# Reading a Nanobody Interface, One Substitution at a Time

## The starting design and how it sits

The target is a DinB-like domain-containing protein from Deinococcus, and the binder is a nanobody, a single antibody domain that reaches its target mainly through three loops, CDR1, CDR2 and CDR3. Every structure and every outcome here is a model's prediction, and no experiment has checked any of them.

Target sequence: MNSVTRPQSGDYPPFYARYVNLAPEDDVVGAMLAQAPITRAAILSFAERPDFRYAPDKWSVKGVMGHMADTERVFGFRALWFARADPSPLPGFEQDGWMAASDFEAQPLEALLAGFEAARTSNLHLLRQLAPEAWERRGQASGHDFTVRAYAHLLLGHERAHLQILAERYT

Starting binder sequence: QVQLVESGGGLVQPGGSLRLSCAASRSNIKDHPTGWYRQAPGKERESVASHLLGGRIKYADSVKGRFTISRDNAKNTVYLQMNSLKPEDTAVYYCTTMATGSIEPSWGQGTQVTVSS

A model of the two together, with the target as the first chain:
Amino acid sequence: MNSVTRPQSGDYPPFYARYVNLAPEDDVVGAMLAQAPITRAAILSFAERPDFRYAPDKWSVKGVMGHMADTERVFGFRALWFARADPSPLPGFEQDGWMAASDFEAQPLEALLAGFEAARTSNLHLLRQLAPEAWERRGQASGHDFTVRAYAHLLLGHERAHLQILAERYT
Amino acid sequence: QVQLVESGGGLVQPGGSLRLSCAASRSNIKDHPTGWYRQAPGKERESVASHLLGGRIKYADSVKGRFTISRDNAKNTVYLQMNSLKPEDTAVYYCTTMATGSIEPSWGQGTQVTVSS
Repeated sequence: MNSVTRPQSGDYPPFYARYVNLAPEDDVVGAMLAQAPITRAAILSFAERPDFRYAPDKWSVKGVMGHMADTERVFGFRALWFARADPSPLPGFEQDGWMAASDFEAQPLEALLAGFEAARTSNLHLLRQLAPEAWERRGQASGHDFTVRAYAHLLLGHERAHLQILAERYT
Repeated sequence: QVQLVESGGGLVQPGGSLRLSCAASRSNIKDHPTGWYRQAPGKERESVASHLLGGRIKYADSVKGRFTISRDNAKNTVYLQMNSLKPEDTAVYYCTTMATGSIEPSWGQGTQVTVSS
């Protein structure tokens, strides 16, 4: 059993609290495992309208799914970096520029979902292998200080934030 | 995709006041955490004041009682009222927000505040 503790207020910048609060479970790895079928069902509920946007300047369902996959990779890499105690700071991620450079709209929705699931599987393998002390290690990304534990909860919380947006706005 | 434009910086004497404004476009700031950071030469960017979700407001200890953050949702604008300014408040001040679903805050270009006699 790694830690049973949630991230504390000093473990992430205050702006990220919205995501940490969406992942309140002490056993975040178990919560990610339980989340997987929920996310899959939610995304596949858009199978008949994958190009839908609730407003012209908003991302399509495919865009949201592709962004979730990109974020899974970025947050997972940050967690790995900090868990390995690398002292080098990591750069930021400009999501609108990445969206503009993406080919998400050309992909089937299920292929984008599979990309997210593959990235999640990789991250779960990493997290389950970490020694307890690795969860407490810290690093810098985009000028902010985080623990590995915080990023584990951010993986789940960011996923849930987008599912909420999909449920509430993509009606 | 939010755009943030800061204004209101300048040169001011110690003990003086300035009001910074941050006009946002392409997104409504009322639904997102917003705030002000500053960066002095050779130093790391630091949080000054934050207007968080649920109405919670936080200040850095160094500015408590002197600075006030506020929002005008109709104008989509965030303000920082800075009173009793000290030379150590000299920095570039940045407006920031974090839209729902974003993995990084968005930042403005910054506005220079210089406190010198």

Residues are numbered sequentially along each chain shown, so binder positions may differ from standard antibody numbering.

In the predicted complex, CDR3 does most of the work. Binder Met98 sits against target Phe15, Tyr16 and Tyr19, while binder Ile103 nestles among Thr71, Phe75, Phe93 and His158. Between them, the backbone of binder Gly101 hydrogen-bonds to Tyr19, His67, His158 and His162. Binder Glu104 forms a salt bridge with target Arg78. CDR2 adds Leu52, against Pro14 and Phe15, and Leu53, against Arg18. CDR1 contributes Pro33, which also touches Phe15.

Each trial makes one substitution in the reference, the best design so far. If the new version is predicted to be better, it becomes the reference; otherwise the reference stays.

## The CDR3 tip

Trial 1 takes glutamate 104 to serine, and predicted binding is much weaker than the reference's. In the reference, binder Glu104 pairs with target Arg78, hydrogen-bonds to Ser142 and to the backbone of Phe93, and rests on Gly92 and Phe93. With serine, the model settles on no trustworthy arrangement, so there are no new contacts to compare. A likely factor is charge: serine has none to offer Arg78. The reference stays.

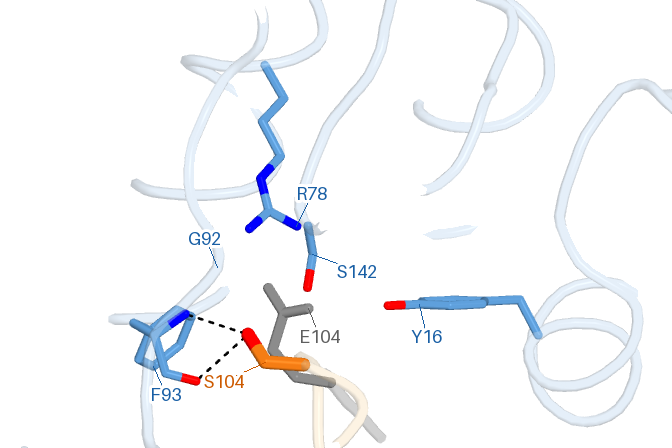
Glutamate 104 to serine, with the old side chain in gray, the new one in orange and target residues Tyr16, Arg78, Gly92, Phe93 and Ser142 in blue. Dashes in these pictures mark polar contacts in a single prediction; the discussion ignores those that don't recur across predictions.

Trial 2 takes methionine 98 to leucine, and the score is essentially level with the reference's. Binder Met98 lies against target Phe15, Tyr16 and Tyr19; Leu98 keeps the first two but not Tyr19. The backbone hydrogen bond to Arg18 remains, while binder Gln1 loses its contact with Asp96. Both side chains are hydrophobic and similar in size, which probably explains the small effect. The reference is unchanged.

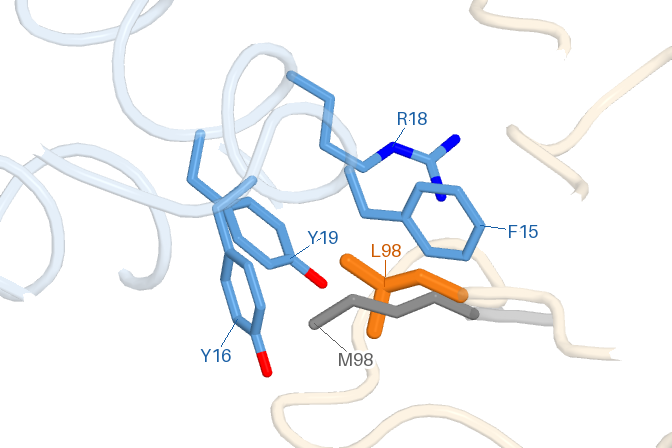
Methionine 98 to leucine, beside target residues Phe15, Tyr16, Arg18 and Tyr19.

Trial 3 takes threonine 100 to arginine, and the new version is superior by the score. Binder Thr100 hydrogen-bonds to target Arg18 and touches Ile165, whereas Arg100 has only a glancing contact with Arg18. Nearby, Gly101 gains a backbone hydrogen bond to Gln95 but loses those to Tyr19 and His162. Ile103 now reaches Tyr19, Pro105 reaches Ser142, and Gln1 lets go of Asp96. These mixed changes don't explain the gain. Arginine 100 is carried forward in the new reference.

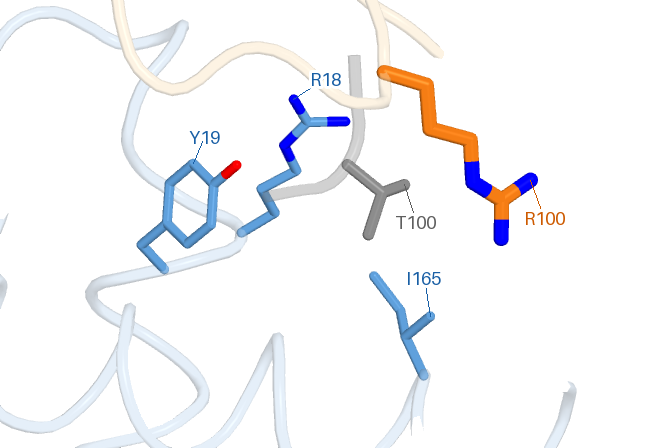
Threonine 100 to arginine, beside target residues Arg18, Tyr19 and Ile165.

Trial 4 takes glycine 101 to aspartate, and predicted binding is about equal to the reference's. The backbone at this position hydrogen-bonds to target Gln95 before and after, and the aspartate side chain makes no notable contact of its own. That may be why little changes. Glycine stays in the reference.

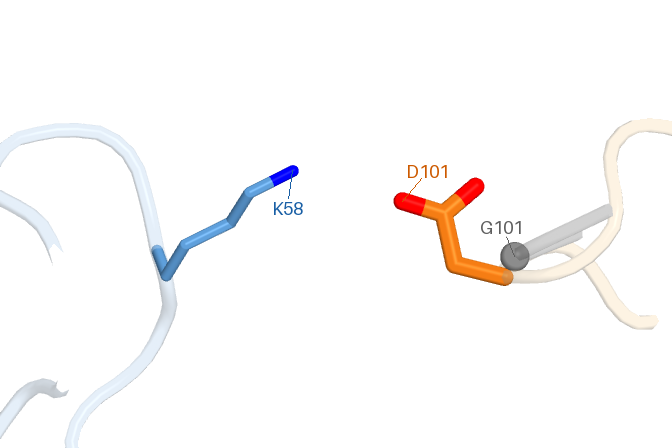
Glycine 101 to aspartate, with target residue Lys58 drawn.

## CDR2 and the flanks of CDR3

Trial 5 takes leucine 52, in CDR2, to isoleucine, and the two designs are nearly indistinguishable by the score. Binder Leu52 rests on target Pro14 and Phe15; Ile52 keeps Pro14 but gives up Phe15. The two side chains are equally greasy and differ only in shape, so a small effect is unsurprising. Leucine is retained.

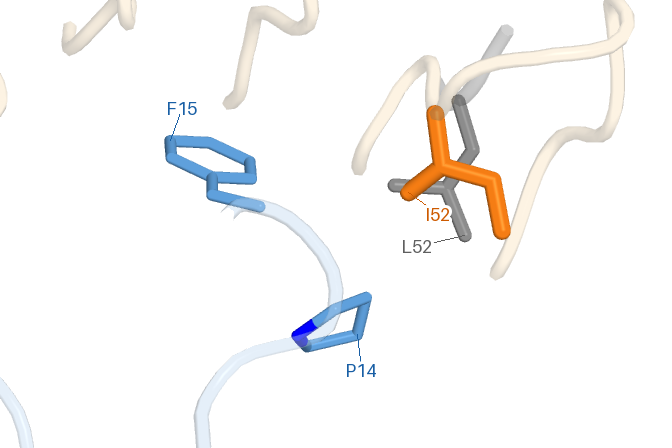
Leucine 52 to isoleucine, beside target residues Pro14 and Phe15.

Trial 6 takes serine 102, in CDR3, to asparagine, and the predicted strength barely moves. The backbone of Ser102 hydrogen-bonds to target Arg18 and Tyr19. With asparagine, only the Tyr19 bond remains, but the longer polar side chain hydrogen-bonds to Gln95 and lies against it. Elsewhere, Pro105 loses Ser142. The gains and losses may roughly cancel. Serine stays.

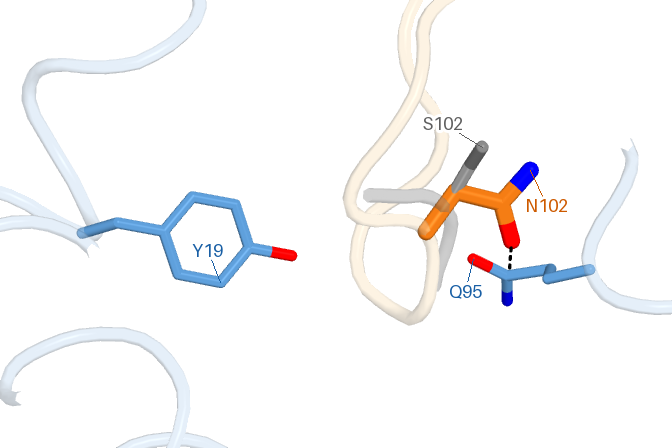
Serine 102 to asparagine, beside target residues Tyr19 and Gln95.

Trial 7 takes threonine 97, also in CDR3, to tyrosine, and the variant is far inferior by the score. Binder Thr97 only brushes target Phe15, so little contact is at stake in the reference. Yet with tyrosine the model finds no placement it trusts. Tyrosine is much larger than threonine, and the site may lack room for it. The reference stands.

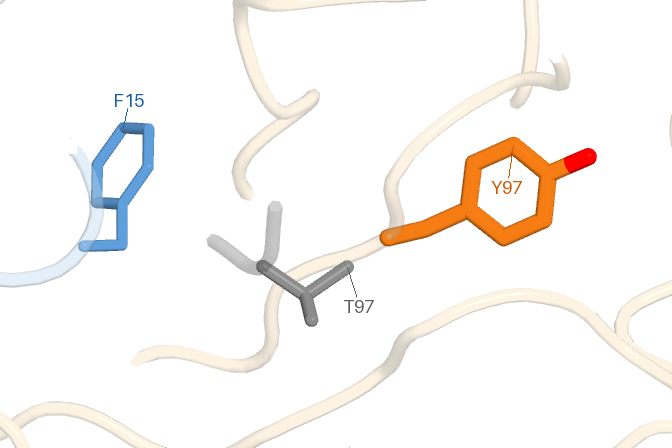
Threonine 97 to tyrosine, beside target residue Phe15.

## Around Phe15 and the aromatic pocket

Trial 8 takes threonine 34, in CDR1, to valine, and predicted binding stays about the same. Either side chain makes only light contact with target Phe15. The one other change brings binder Glu44 near target Asp145, a pairing of like charges. Threonine and valine are close in size, which fits the flat result. Threonine is kept.

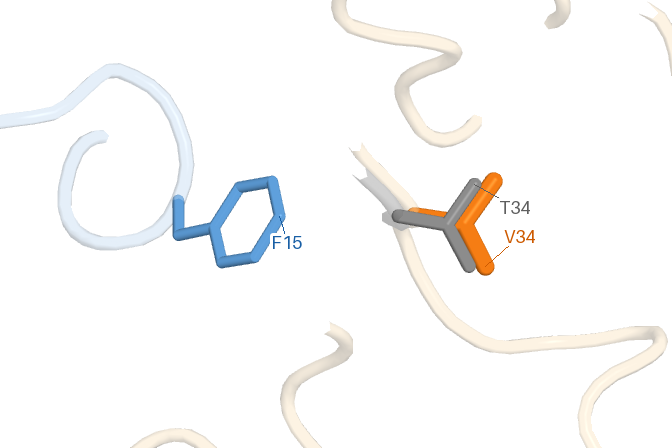
Threonine 34 to valine, beside target residue Phe15.

Trial 9 takes isoleucine 103, in CDR3, to valine, and the variant is predicted to bind much more tightly. Both residues keep backbone hydrogen bonds to target Tyr16 and Gln95 and pack against Phe75, Phe93 and His158. Valine gives up Tyr19 but touches Thr71 and Gln95.

The surroundings shift too. The backbone of binder Asp31 gains a hydrogen bond to Arg18, which Leu53 and Arg100 now also touch. Against that, Tyr37 loses its hydrogen bond to His144, Met98 its contact with Tyr19, and Gly101 its bond to Gln95. Valine is slightly smaller but still hydrophobic, so it may simply fit this pocket better. It enters the reference.

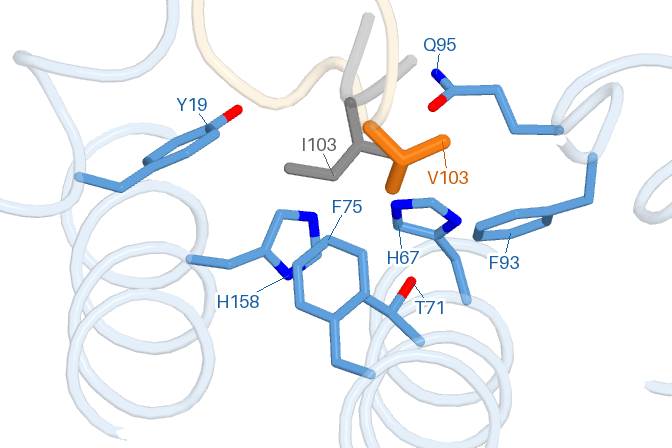
Isoleucine 103 to valine, beside target residues Tyr19, His67, Thr71, Phe75, Phe93, Gln95 and His158.

Trial 10 takes methionine 98 to tyrosine, and predicted binding is far weaker. In the current reference, Met98 rests on target Phe15 and Tyr16. With tyrosine, no reliable arrangement emerges. Leucine, tried here earlier, made little difference, so the trouble may lie in tyrosine's bulky, rigid ring. Methionine remains.

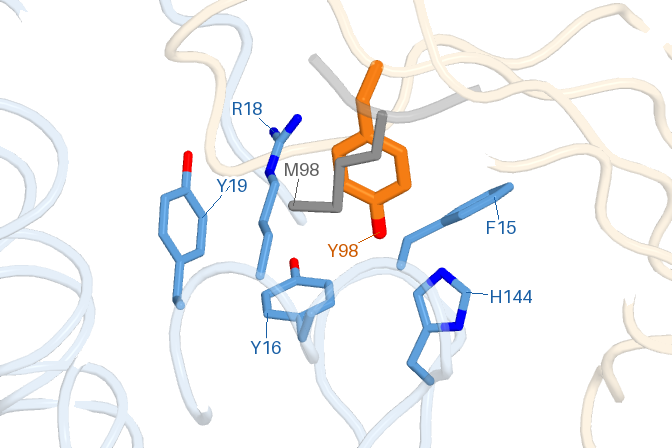
Methionine 98 to tyrosine, beside target residues Phe15, Tyr16, Arg18, Tyr19 and His144.

## The edges of the Phe15 patch

Trial 11 takes proline 105, at the end of CDR3, to valine, and the variant is inferior by the score. Binder Pro105 lies against target Phe15 and Tyr16, but Val105 touches only Phe15. Val103 also loses its backbone hydrogen bond to Tyr16, while Glu104 gains contact with Phe93. The weakened hold on Tyr16 may account for the drop. Proline stays.

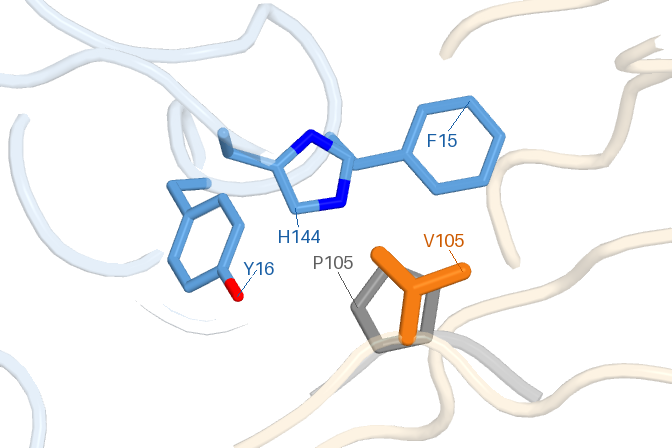
Proline 105 to valine, beside target residues Phe15, Tyr16 and His144.

Trial 12 takes glycine 35, in CDR1, to serine, and the new design is predicted to bind more weakly. Gly35 hardly meets target Phe15, while Ser35 lies directly against it. A closer contact therefore accompanies a poorer prediction. Perhaps the added polar group sits poorly against an aromatic ring. Glycine stays.

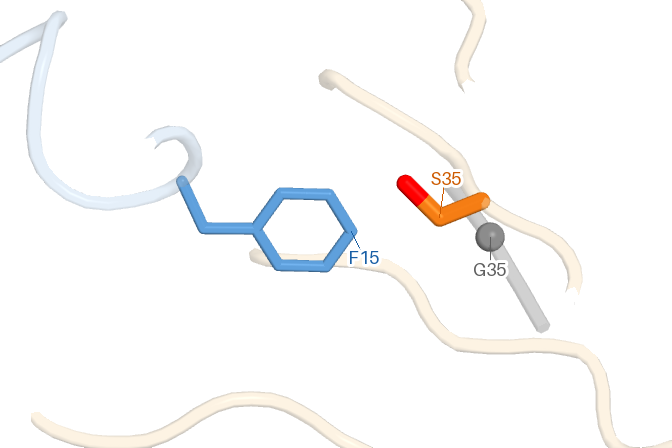
Glycine 35 to serine, beside target residue Phe15.

## The charged rim and the Gly101 turn

Trial 13 takes arginine 100, in CDR3, to proline, and the score shows no real difference. Binder Arg100 pairs with target Glu168 and touches Ile165 and Arg18, although Arg18 carries the same positive charge. Pro100 keeps only the contact with Arg18. Losing the salt bridge may be offset by removing the repulsion between the two arginines. Arginine stays in the reference.

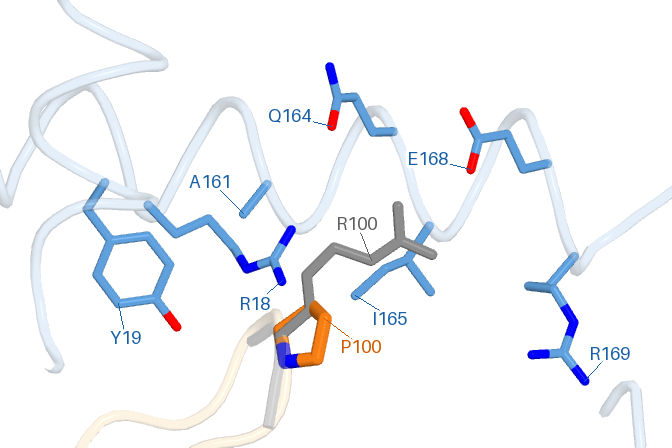
Arginine 100 to proline, beside target residues Arg18, Tyr19, Ala161, Gln164, Ile165, Glu168 and Arg169.

Trial 14 takes glutamate 104 to arginine, and predicted binding is drastically weaker. Glu104 still pairs with target Arg78 and hydrogen-bonds to Ser142 and the backbone of Phe93, despite having the like-charged Glu94 close by. With arginine, the model again reaches no dependable arrangement. The reversed charge would probably repel Arg78. Glutamate stays.

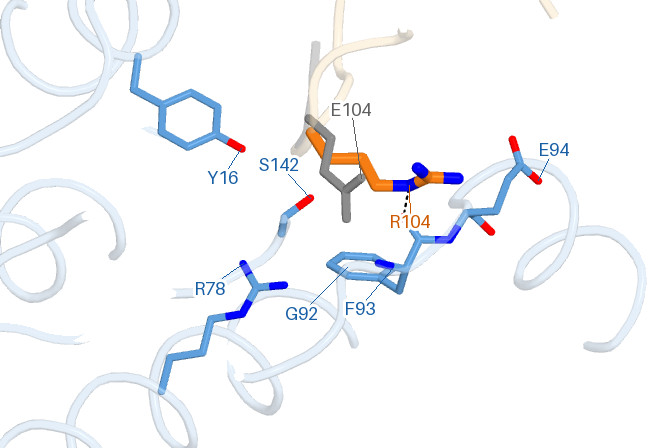
Glutamate 104 to arginine, beside target residues Tyr16, Arg78, Gly92, Phe93, Glu94 and Ser142.

Trial 15 takes glycine 101 to leucine, and the variant is vastly inferior by the score. The backbone of Gly101 hydrogen-bonds to target Tyr19, His158 and His162. Leu101 keeps Tyr19, swaps both histidine bonds for one to Gln95, and packs against Ala161, His162 and Ile165.

Other contacts appear as well: binder Glu44 hydrogen-bonds to Gln140, Glu104 touches Phe93, and Trp107 touches His144. More contact does not mean a better prediction here; leucine's bulk may disturb a tight spot. Glycine remains.

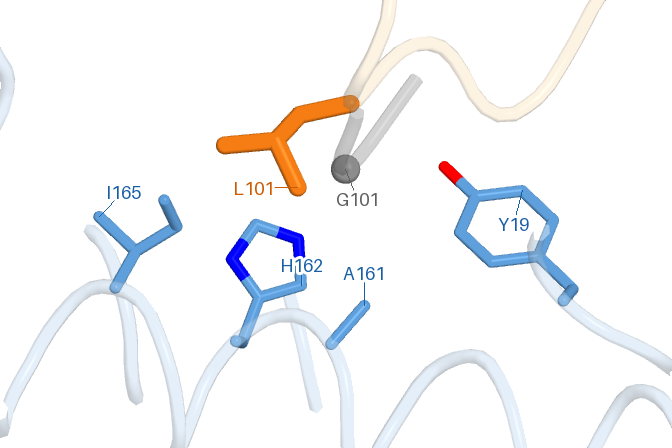
Glycine 101 to leucine, beside target residues Tyr19, Ala161, His162 and Ile165.

Trial 16 takes histidine 32, in CDR1, to aspartate, and the variant is predicted to bind more tightly. His32 barely meets target Arg18, whereas Asp32 forms a salt bridge with it. The backbone of Met98 also gains a hydrogen bond to Arg18. Opposite charges meeting at Arg18 offer a plausible reason for the gain. Aspartate 32 joins the reference.

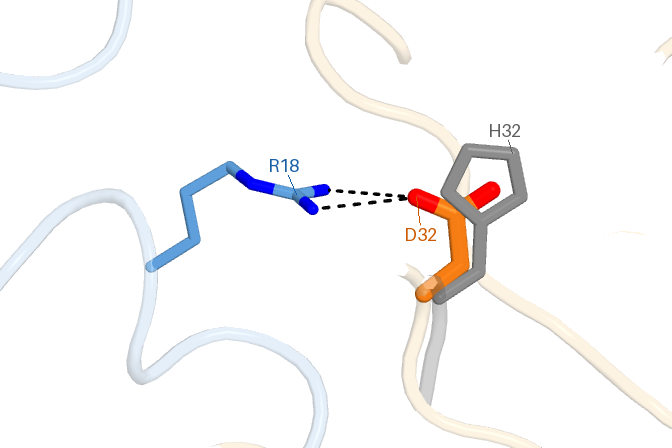
Histidine 32 to aspartate, beside target residue Arg18.

Trial 17 takes glycine 101 to histidine, and predicted binding is far weaker. The backbone bonds to target Tyr19, His158 and His162 give way to a single one to Gln95. Met98 loses its backbone bond to Arg18, Val103 its bond to Tyr16, and Arg100 its contact with Ile165. New contacts link Gln1 to Glu94, Tyr37 to His144 and Val103 to His67. As with leucine, a large side chain may displace the loop. The reference stays as it was.

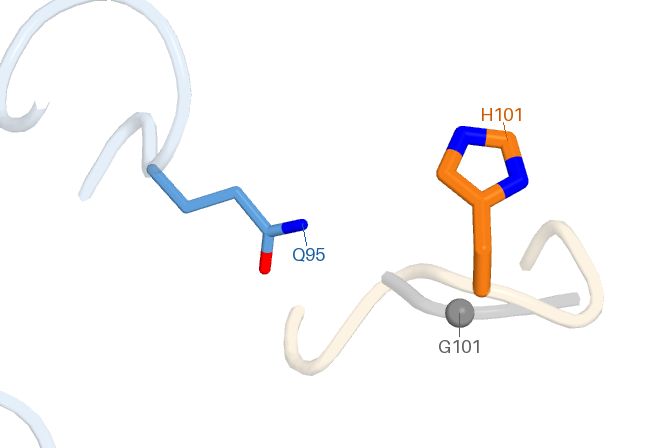
Glycine 101 to histidine, with the old binder laid onto the new pose and target residue Gln95 drawn.

## The final design

The best design overall carries three substitutions relative to the start: histidine 32 to aspartate, threonine 100 to arginine and isoleucine 103 to valine. By the score it is far superior to the starting design, and the model is confident in its interface.

Final binder sequence: QVQLVESGGGLVQPGGSLRLSCAASRSNIKDDPTGWYRQAPGKERESVASHLLGGRIKYADSVKGRFTISRDNAKNTVYLQMNSLKPEDTAVYYCTTMARGSVEPSWGQGTQVTVSS

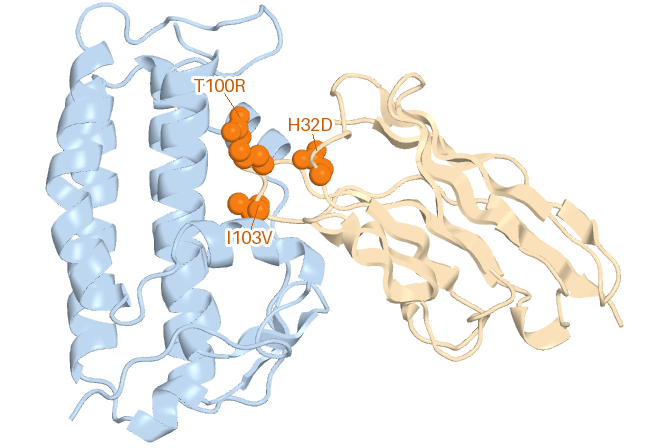
The whole final complex, with the target in pale blue, the binder in pale orange and the side chains that differ from the start shown as orange spheres.

## What this target wants from a binder

The predictions favor a CDR3 that combines a hydrophobic anchor, a compact turn and a negative charge. Position 104 calls for glutamate facing target Arg78, as neither serine nor arginine gives a trusted pose. Position 103 favors a small hydrophobic side chain among Thr71, Phe75, Phe93 and His158, with valine well ahead of isoleucine.

Position 101 favors glycine, whose backbone bonds to Tyr19, His158 and His162. Leucine and histidine fare far worse there. Aspartate was tolerated, but in an earlier reference, so that freedom may not carry over.

Around target Phe15 and Tyr16, the predictions favor methionine at 98, with leucine close behind in an earlier reference, and proline at 105. They speak against tyrosine at 97 or 98 and serine at 35. Leucine or isoleucine at 52, threonine or valine at 34, and serine or asparagine at 102 look nearly interchangeable, though each pair was compared only once.

Target Arg18 rewards a negative charge from CDR1, supplied by aspartate 32. Position 100 is less clear: arginine improves on threonine, yet proline later matches arginine, so its salt bridge with Glu168 does not seem essential.

The broader lesson is to match charge and size before counting contacts, since serine 35 and leucine 101 both touch more of the target and are still predicted to bind more weakly.